Target, a DUF551 domain-containing protein from Erwiniaceae: MRITEEALNEAIEGKRELGEIGLRFALKELRDFRQGLQWISVSEKLPDKEAWYLVKTVFNDSRYEVQRWDDKGRTWLGDDYSYELDDITHYMPIPKSLSASPYP

Starting design, an 80-residue minibinder: GFPIKNVESALATPREDENGRPVYRIKVQYRNENGKLMLEKFDIPASSDFAREIKAISPEPGKVIDVEDFKRVARKYLPQ

Predicted structure:
Amino acid sequence: MRITEEALNEAIEGKRELGEIGLRFALKELRDFRQGLQWISVSEKLPDKEAWYLVKTVFNDSRYEVQRWDDKGRTWLGDDYSYELDDITHYMPIPKSLSASPYP
Amino acid sequence: GFPIKNVESALATPREDENGRPVYRIKVQYRNENGKLMLEKFDIPASSDFAREIKAISPEPGKVIDVEDFKRVARKYLPQ
């Protein structure tokens, strides 16, 4: 269950009070969103799912790329080229709340 | 191959080939004719002069090599 955009905007503007249940849902959504915006070091843990991620590489830490984690091969697969395990330093889940994302 | 003049980043790491022989794996990022970023990977024998010179300009294995140093060495050993 998610809070509606209207209710969220009205609460932010002080025109509505969220009840305890509504507030807990809003805070949980905020926490989940913030967790999805954190770079995860591959040295800390590798991805749980074979999905597409935003990655940082050893080649250029100012450029972000999209790569698919291949758990069996323990490699990162892209549309045009692939990276070996030690080529990627960090990854981030692509936020689902940005429904326009072309990546799962 | 790749156009050496269009290289943006390169590094090298020690590896073994499919027969267990020591090699240096060279990884090169370059821009193609359309400006698209590409990745070229190839192995050179660890005993080769090419590998010796690459090692000499590498800060350490797996770290980015100064791009102009890489281009200078690559021009000696790779066809254009």

The site on the target is mostly loop, with hydrophobic and aromatic residues (V58, F59, Y81, Y83), the basic R63 and several acids (D80, E84, D86, D87). The binder meets it mainly with three strands. All structures and outcomes here are computed from models of the interface, not measured. Each design is made from the incumbent, the best so far, and replacements always name binder residues.

K36F/M38V/L39P/V64I alters K36, which pairs with target D80; M38, which grazes target Y81; L39, which rests on target F59, Y81 and Y83; and V64, also against F59. Should these replacements be made, predicted recognition deteriorates sharply. No reliable pose emerges. Proline may disturb the third strand while removing leucine's packing, though the lost salt bridge could matter too.

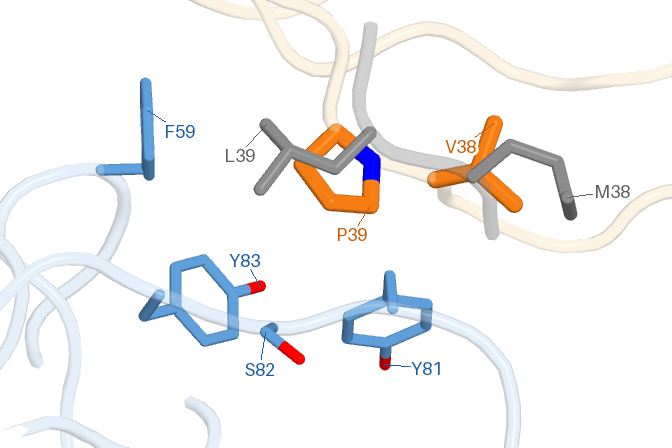
L39P and M38V near target F59, Y81, S82 and Y83, with old side chains gray, new ones orange and target residues blue. Only one of the repeated predictions is pictured each time, with dashes for its possible hydrogen bonds; the discussion ignores those that don't recur across predictions.

Y24L/K41I changes Y24, which has no lasting target contact, and K41, which hydrogen-bonds to the backbone of target S82. Against the target, the pair makes for a better predicted binder and becomes the incumbent. L24 stays out of contact, while I41 lies against target E84. Isoleucine suits strands and may cover the nonpolar stem of that glutamate, although its effect is not isolated.

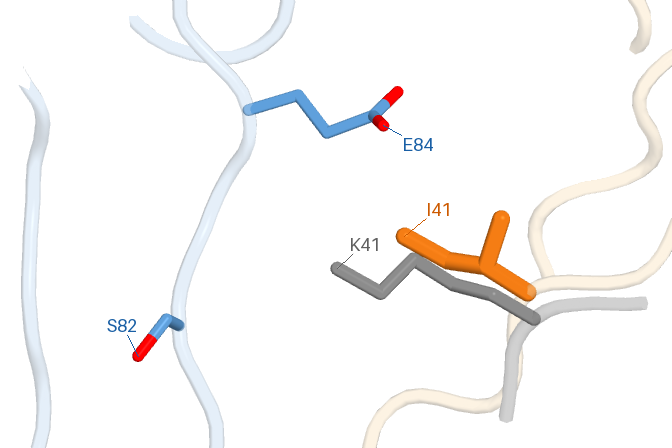
K41I beside target S82 and E84.

L11K/K27E replaces L11, which covers target V58 and F59, and K27, which leans on target F59 and forms salt bridges with E84, D86 and D87. Judged against the incumbent, it confers greatly diminished binding in the model. Its placement is uncertain. Glutamate probably repels the acidic cluster, and lysine brings charge to a hydrophobic patch.

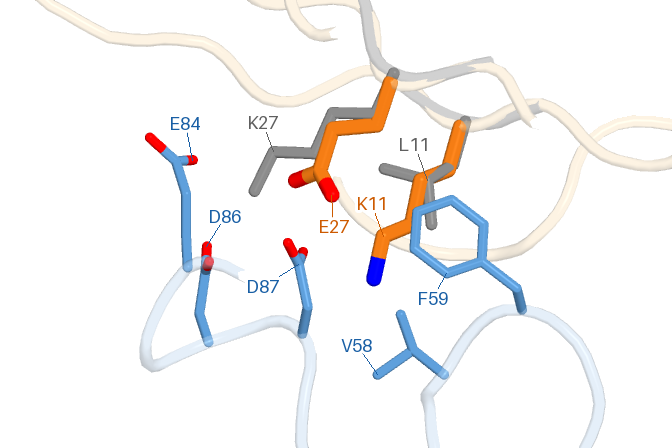
K27E and L11K, overlaid on the incumbent's pose, with target V58, F59, E84, D86 and D87.

L11Y/R25K/K27Y/G62L changes the same two residues along with R25, which pairs with target E84, and G62, which brushes target V58. This variant's predicted affinity sinks far below the incumbent's. The model settles on no arrangement. Tyrosine cannot supply the charge of K27, and the added bulk may crowd target V58 and F59.

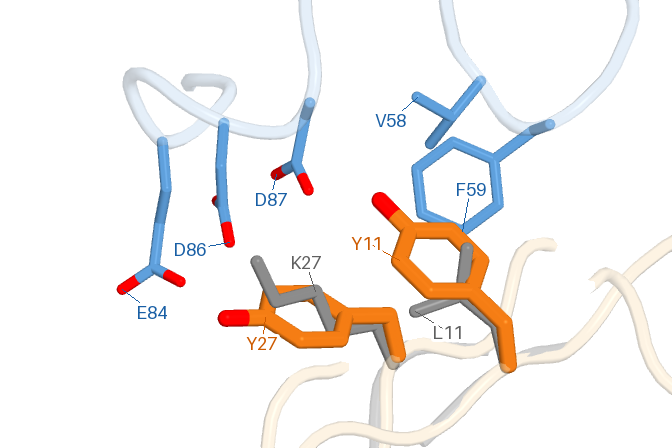
K27Y and L11Y, overlaid on the incumbent's pose, with target V58, F59, E84, D86 and D87.

T13L/K36R/M38R/V64E alters the glancing contacts of T13 with target D86 and of M38 with target D80 and Y81, plus the K36 bridge to D80 and the V64 contact with F59. Modelled binding worsens greatly, and no dependable contacts can be read. Arginine keeps the charge at 36, so an acid beside target F59 is a plausible cause, though unproven.

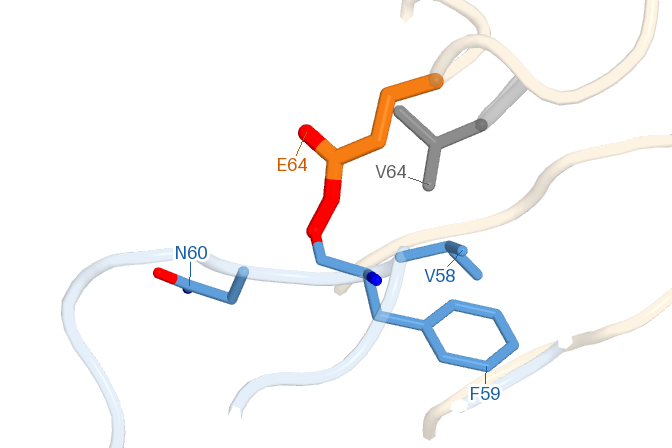
V64E near target V58, F59 and N60.

T13V/L24Y/D49E/R52K involves just one residue that reaches the target, T13, which skims D86. Here the replacements keep predicted binding about steady, and the incumbent stays. V13 still skims target D86 and the others remain out of contact. Restoring Y24 at no apparent cost suggests that K41I drives the earlier gain.

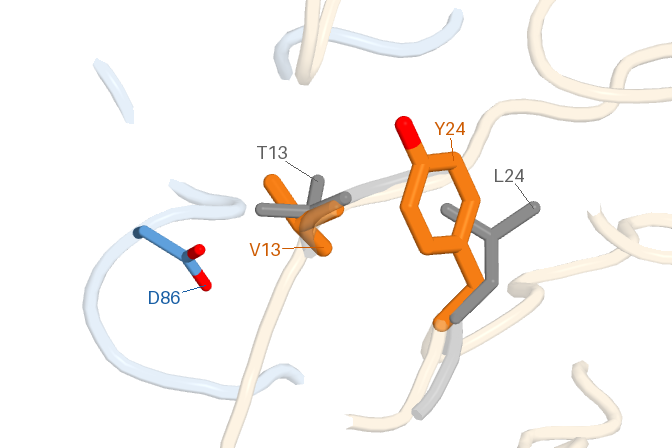
T13V and L24Y, shown with target D86.

L11Q/L37K exchanges two leucines, L11 on target V58 and F59, and L37 on target R63. With both replaced, recognition is expected to deteriorate severely. The complex has no trustworthy pose. Glutamine likely covers the hydrophobic patch poorly, and lysine may repel target R63.

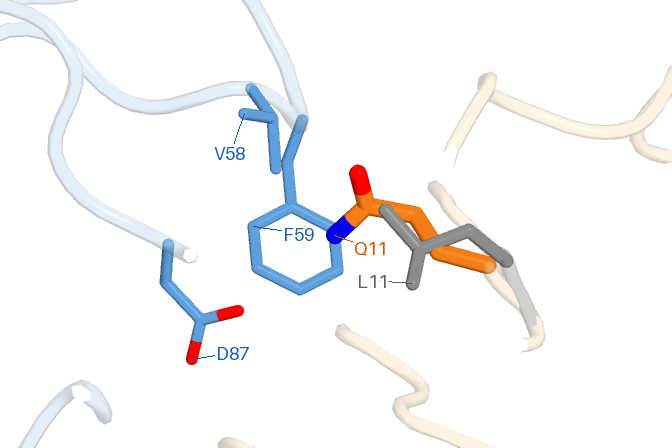
L11Q, overlaid on the incumbent's pose, with target V58, F59 and D87.

K27R/L37D changes the lysine lying between target F59 and the acidic cluster, and the leucine against target R63. This makes for a far worse binder in the prediction, with no clear docking. Both charges look suitable, so shape may be what counts: arginine may fit poorly where lysine sits, or the short aspartate may forfeit leucine's packing.

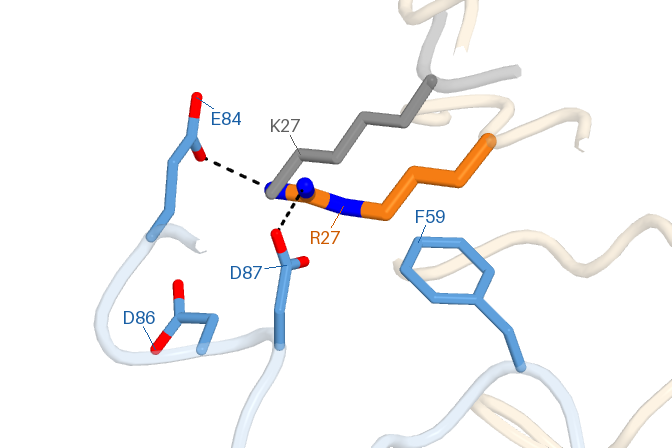
K27R among target F59, E84, D86 and D87.

P3K/T13V/L24Y/S58P alters T13, at the fringe of target D86, together with binder P3, L24 and S58, which make no stable target contact. Compared with the incumbent, it confers diminished computed binding. The new residues add no contacts, and binder S9 loses both its hydrogen bond and its packing with target F59. Since T13V/L24Y is tolerated in another design, the loop replacements that remove and add a proline may be acting indirectly.

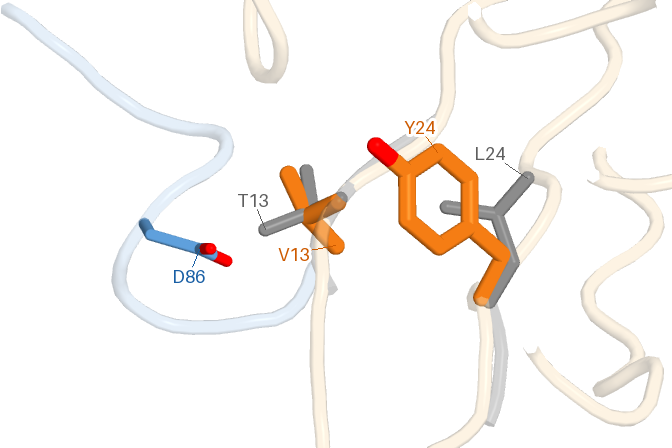
T13V and L24Y, with target D86 drawn.

L11V/Q29A/L37K/I41L affects L11 on target V58 and F59, L37 on target R63, I41 on target E84, and Q29, which touches target F59 and hydrogen-bonds to R63 and Y83. The variant's expected affinity falls far below the incumbent's, and its pose is unresolved. Smaller side chains at 11 and 29 may leave F59 poorly covered, while K37 again puts a like charge near R63.

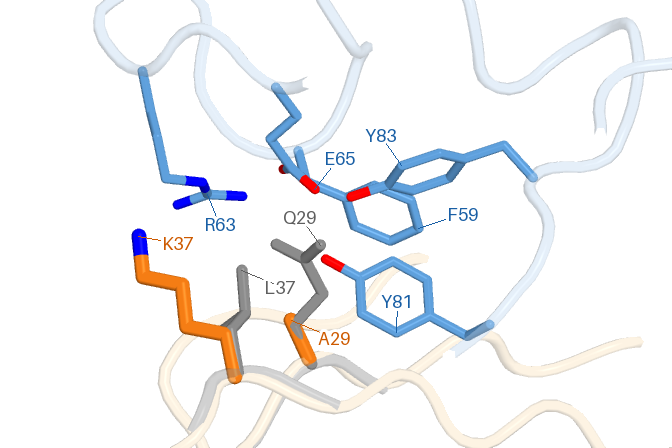
L37K and Q29A, overlaid on the incumbent's pose, with target F59, R63, E65, Y81 and Y83.

Q29R/L37I/L39E/I41E replaces Q29 and L39, both on target F59 and Y83, as well as L37 on target R63 and I41 on target E84. Predicted binding worsens drastically. No convincing complex forms in the model. The glutamates would face aromatic rings and another acid, and R29 would approach target R63, so several mismatches may add up.

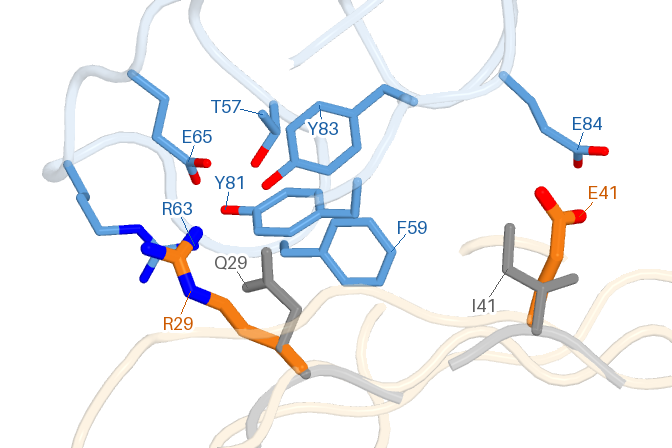
I41E and Q29R, overlaid on the incumbent's pose, with target F59, R63, Y83 and E84.

L37K/L39A changes the third-strand leucines, which meet target R63 and the F59, Y81 and Y83 rings respectively. Here the pair lowers computed binding steeply, leaving the pose in doubt. Alanine is probably too short to span the rings, but L37K appears only in designs that fare badly and may share the blame.

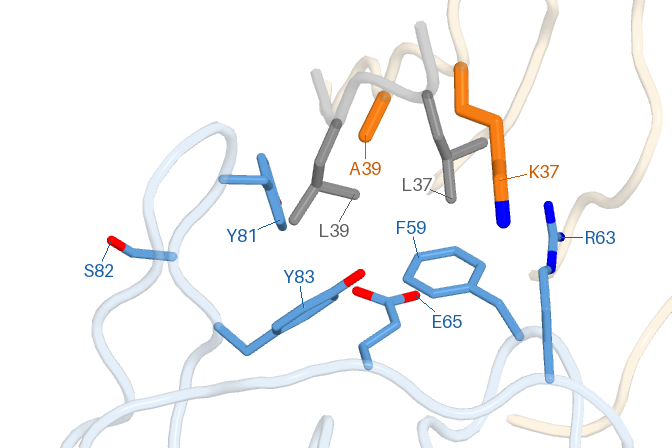
L37K and L39A near target F59, R63, Y81 and Y83.

S9L/L11T/Q29Y/K36N alters S9, L11 and Q29, which surround target F59, with S9 also bonding to its backbone, and K36, the partner of target D80. Should all four be made, modelled recognition deteriorates heavily. The binder cannot be placed with confidence. Larger residues at 9 and 29 may crowd F59, while T11 offers less hydrophobic surface and N36 cannot form a salt bridge.

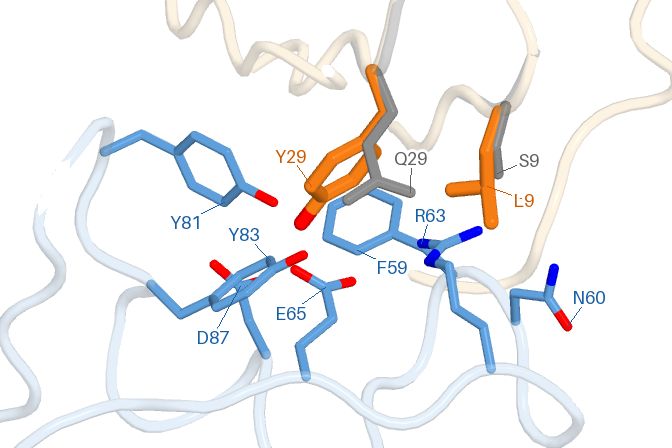
Q29Y and S9L, overlaid on the incumbent's pose, with target F59, N60, R63 and Y83.

S9A/Q29P/R52K/D69E changes S9, hydrogen-bonded to target F59, and Q29, hydrogen-bonded to target R63 and Y83, plus the non-contacting binder residues R52 and D69. Against the target, it makes for an essentially unchanged predicted binder and is not carried forward. A9 and P29 lose those bonds but still touch F59. Binder E8 gains a salt bridge to target R63, and binder R15 one to target E84. K27 now also packs against E84, while I41 leaves it and L39 leaves F59. The gains may offset the losses.

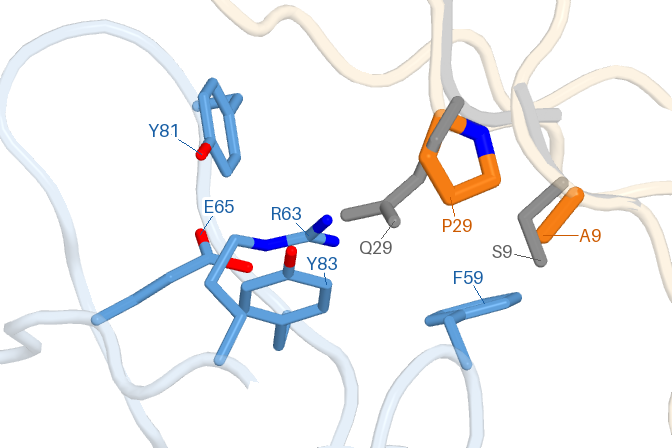
Q29P and S9A near target F59, R63, Y81 and Y83.

S9A/T13V/N32D/I44V replaces S9 on target F59, T13 at the edge of target D86, and N32 and I44, neither in regular contact. Judged against the incumbent, it confers improved predicted binding and takes its place. A9 keeps the packing with F59 without the hydrogen bond, V13 remains marginal, and D32 and V44 stay off the target. A small nonpolar residue may suit F59, but S9A also occurs in a design with no gain, and the contacts do not explain the difference.

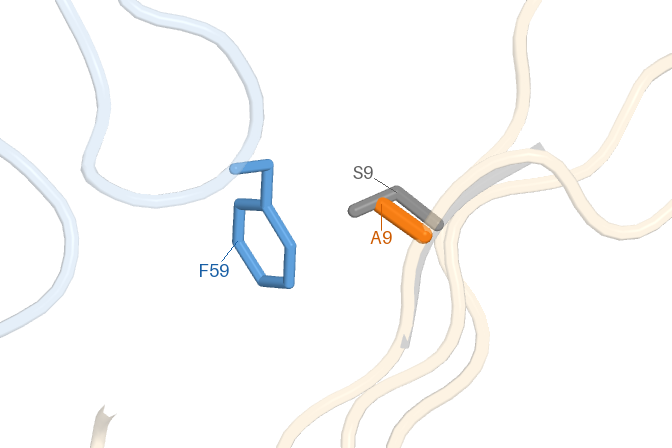
S9A beside target F59.

A9Q/L11Y/K27E/K36R changes A9 and L11 on target F59, K27 at target E84, D86 and D87, and K36 at target D80. Its computed affinity drops far below the new incumbent's, with no credible pose. E27 again sets an acid against acids, and larger residues at 9 and 11 may not fit around F59.

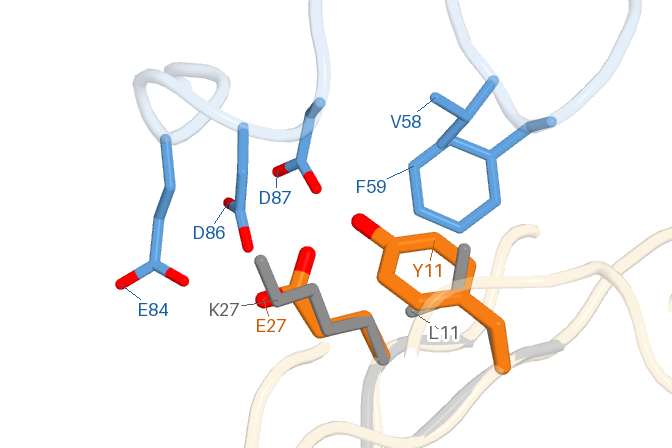
K27E and L11Y, overlaid on the incumbent's pose, with target V58, F59, E84, D86 and D87.

The best design overall carries S9A/T13V/Y24L/N32D/K41I/I44V. Its interface is modelled with confidence, and it is predicted to bind far better than the start.

Final sequence: GFPIKNVEAALAVPREDENGRPVLRIKVQYRDENGKLMLEIFDVPASSDFAREIKAISPEPGKVIDVEDFKRVARKYLPQ

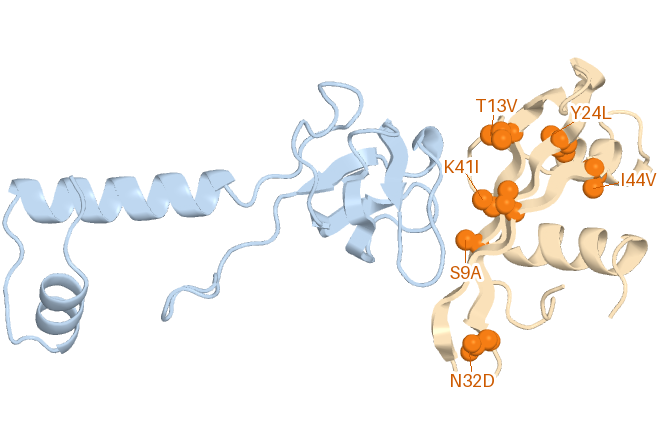
The whole final complex, with the target pale blue, the binder pale orange and side chains that differ from the start as orange spheres.

The predictions favor a binder that wraps target F59 and its neighbors in modestly sized, mostly nonpolar side chains: a small residue at 9, leucines at 11, 37 and 39, and valine at 64. Binder Q29 adds hydrogen bonds, though proline is tolerated there in one combination. Positive charge meets the target's acids, with lysine at 27 central and R15, R25 and K36 around it, while isoleucine appears preferable to lysine at 41. The predictions disfavor designs with an acid or aromatic at 27, charge at 37 or 64, bulk at 9, or the loss of leucine at 11 or 39. Because every design combines replacements, each of these single-position preferences is an inference.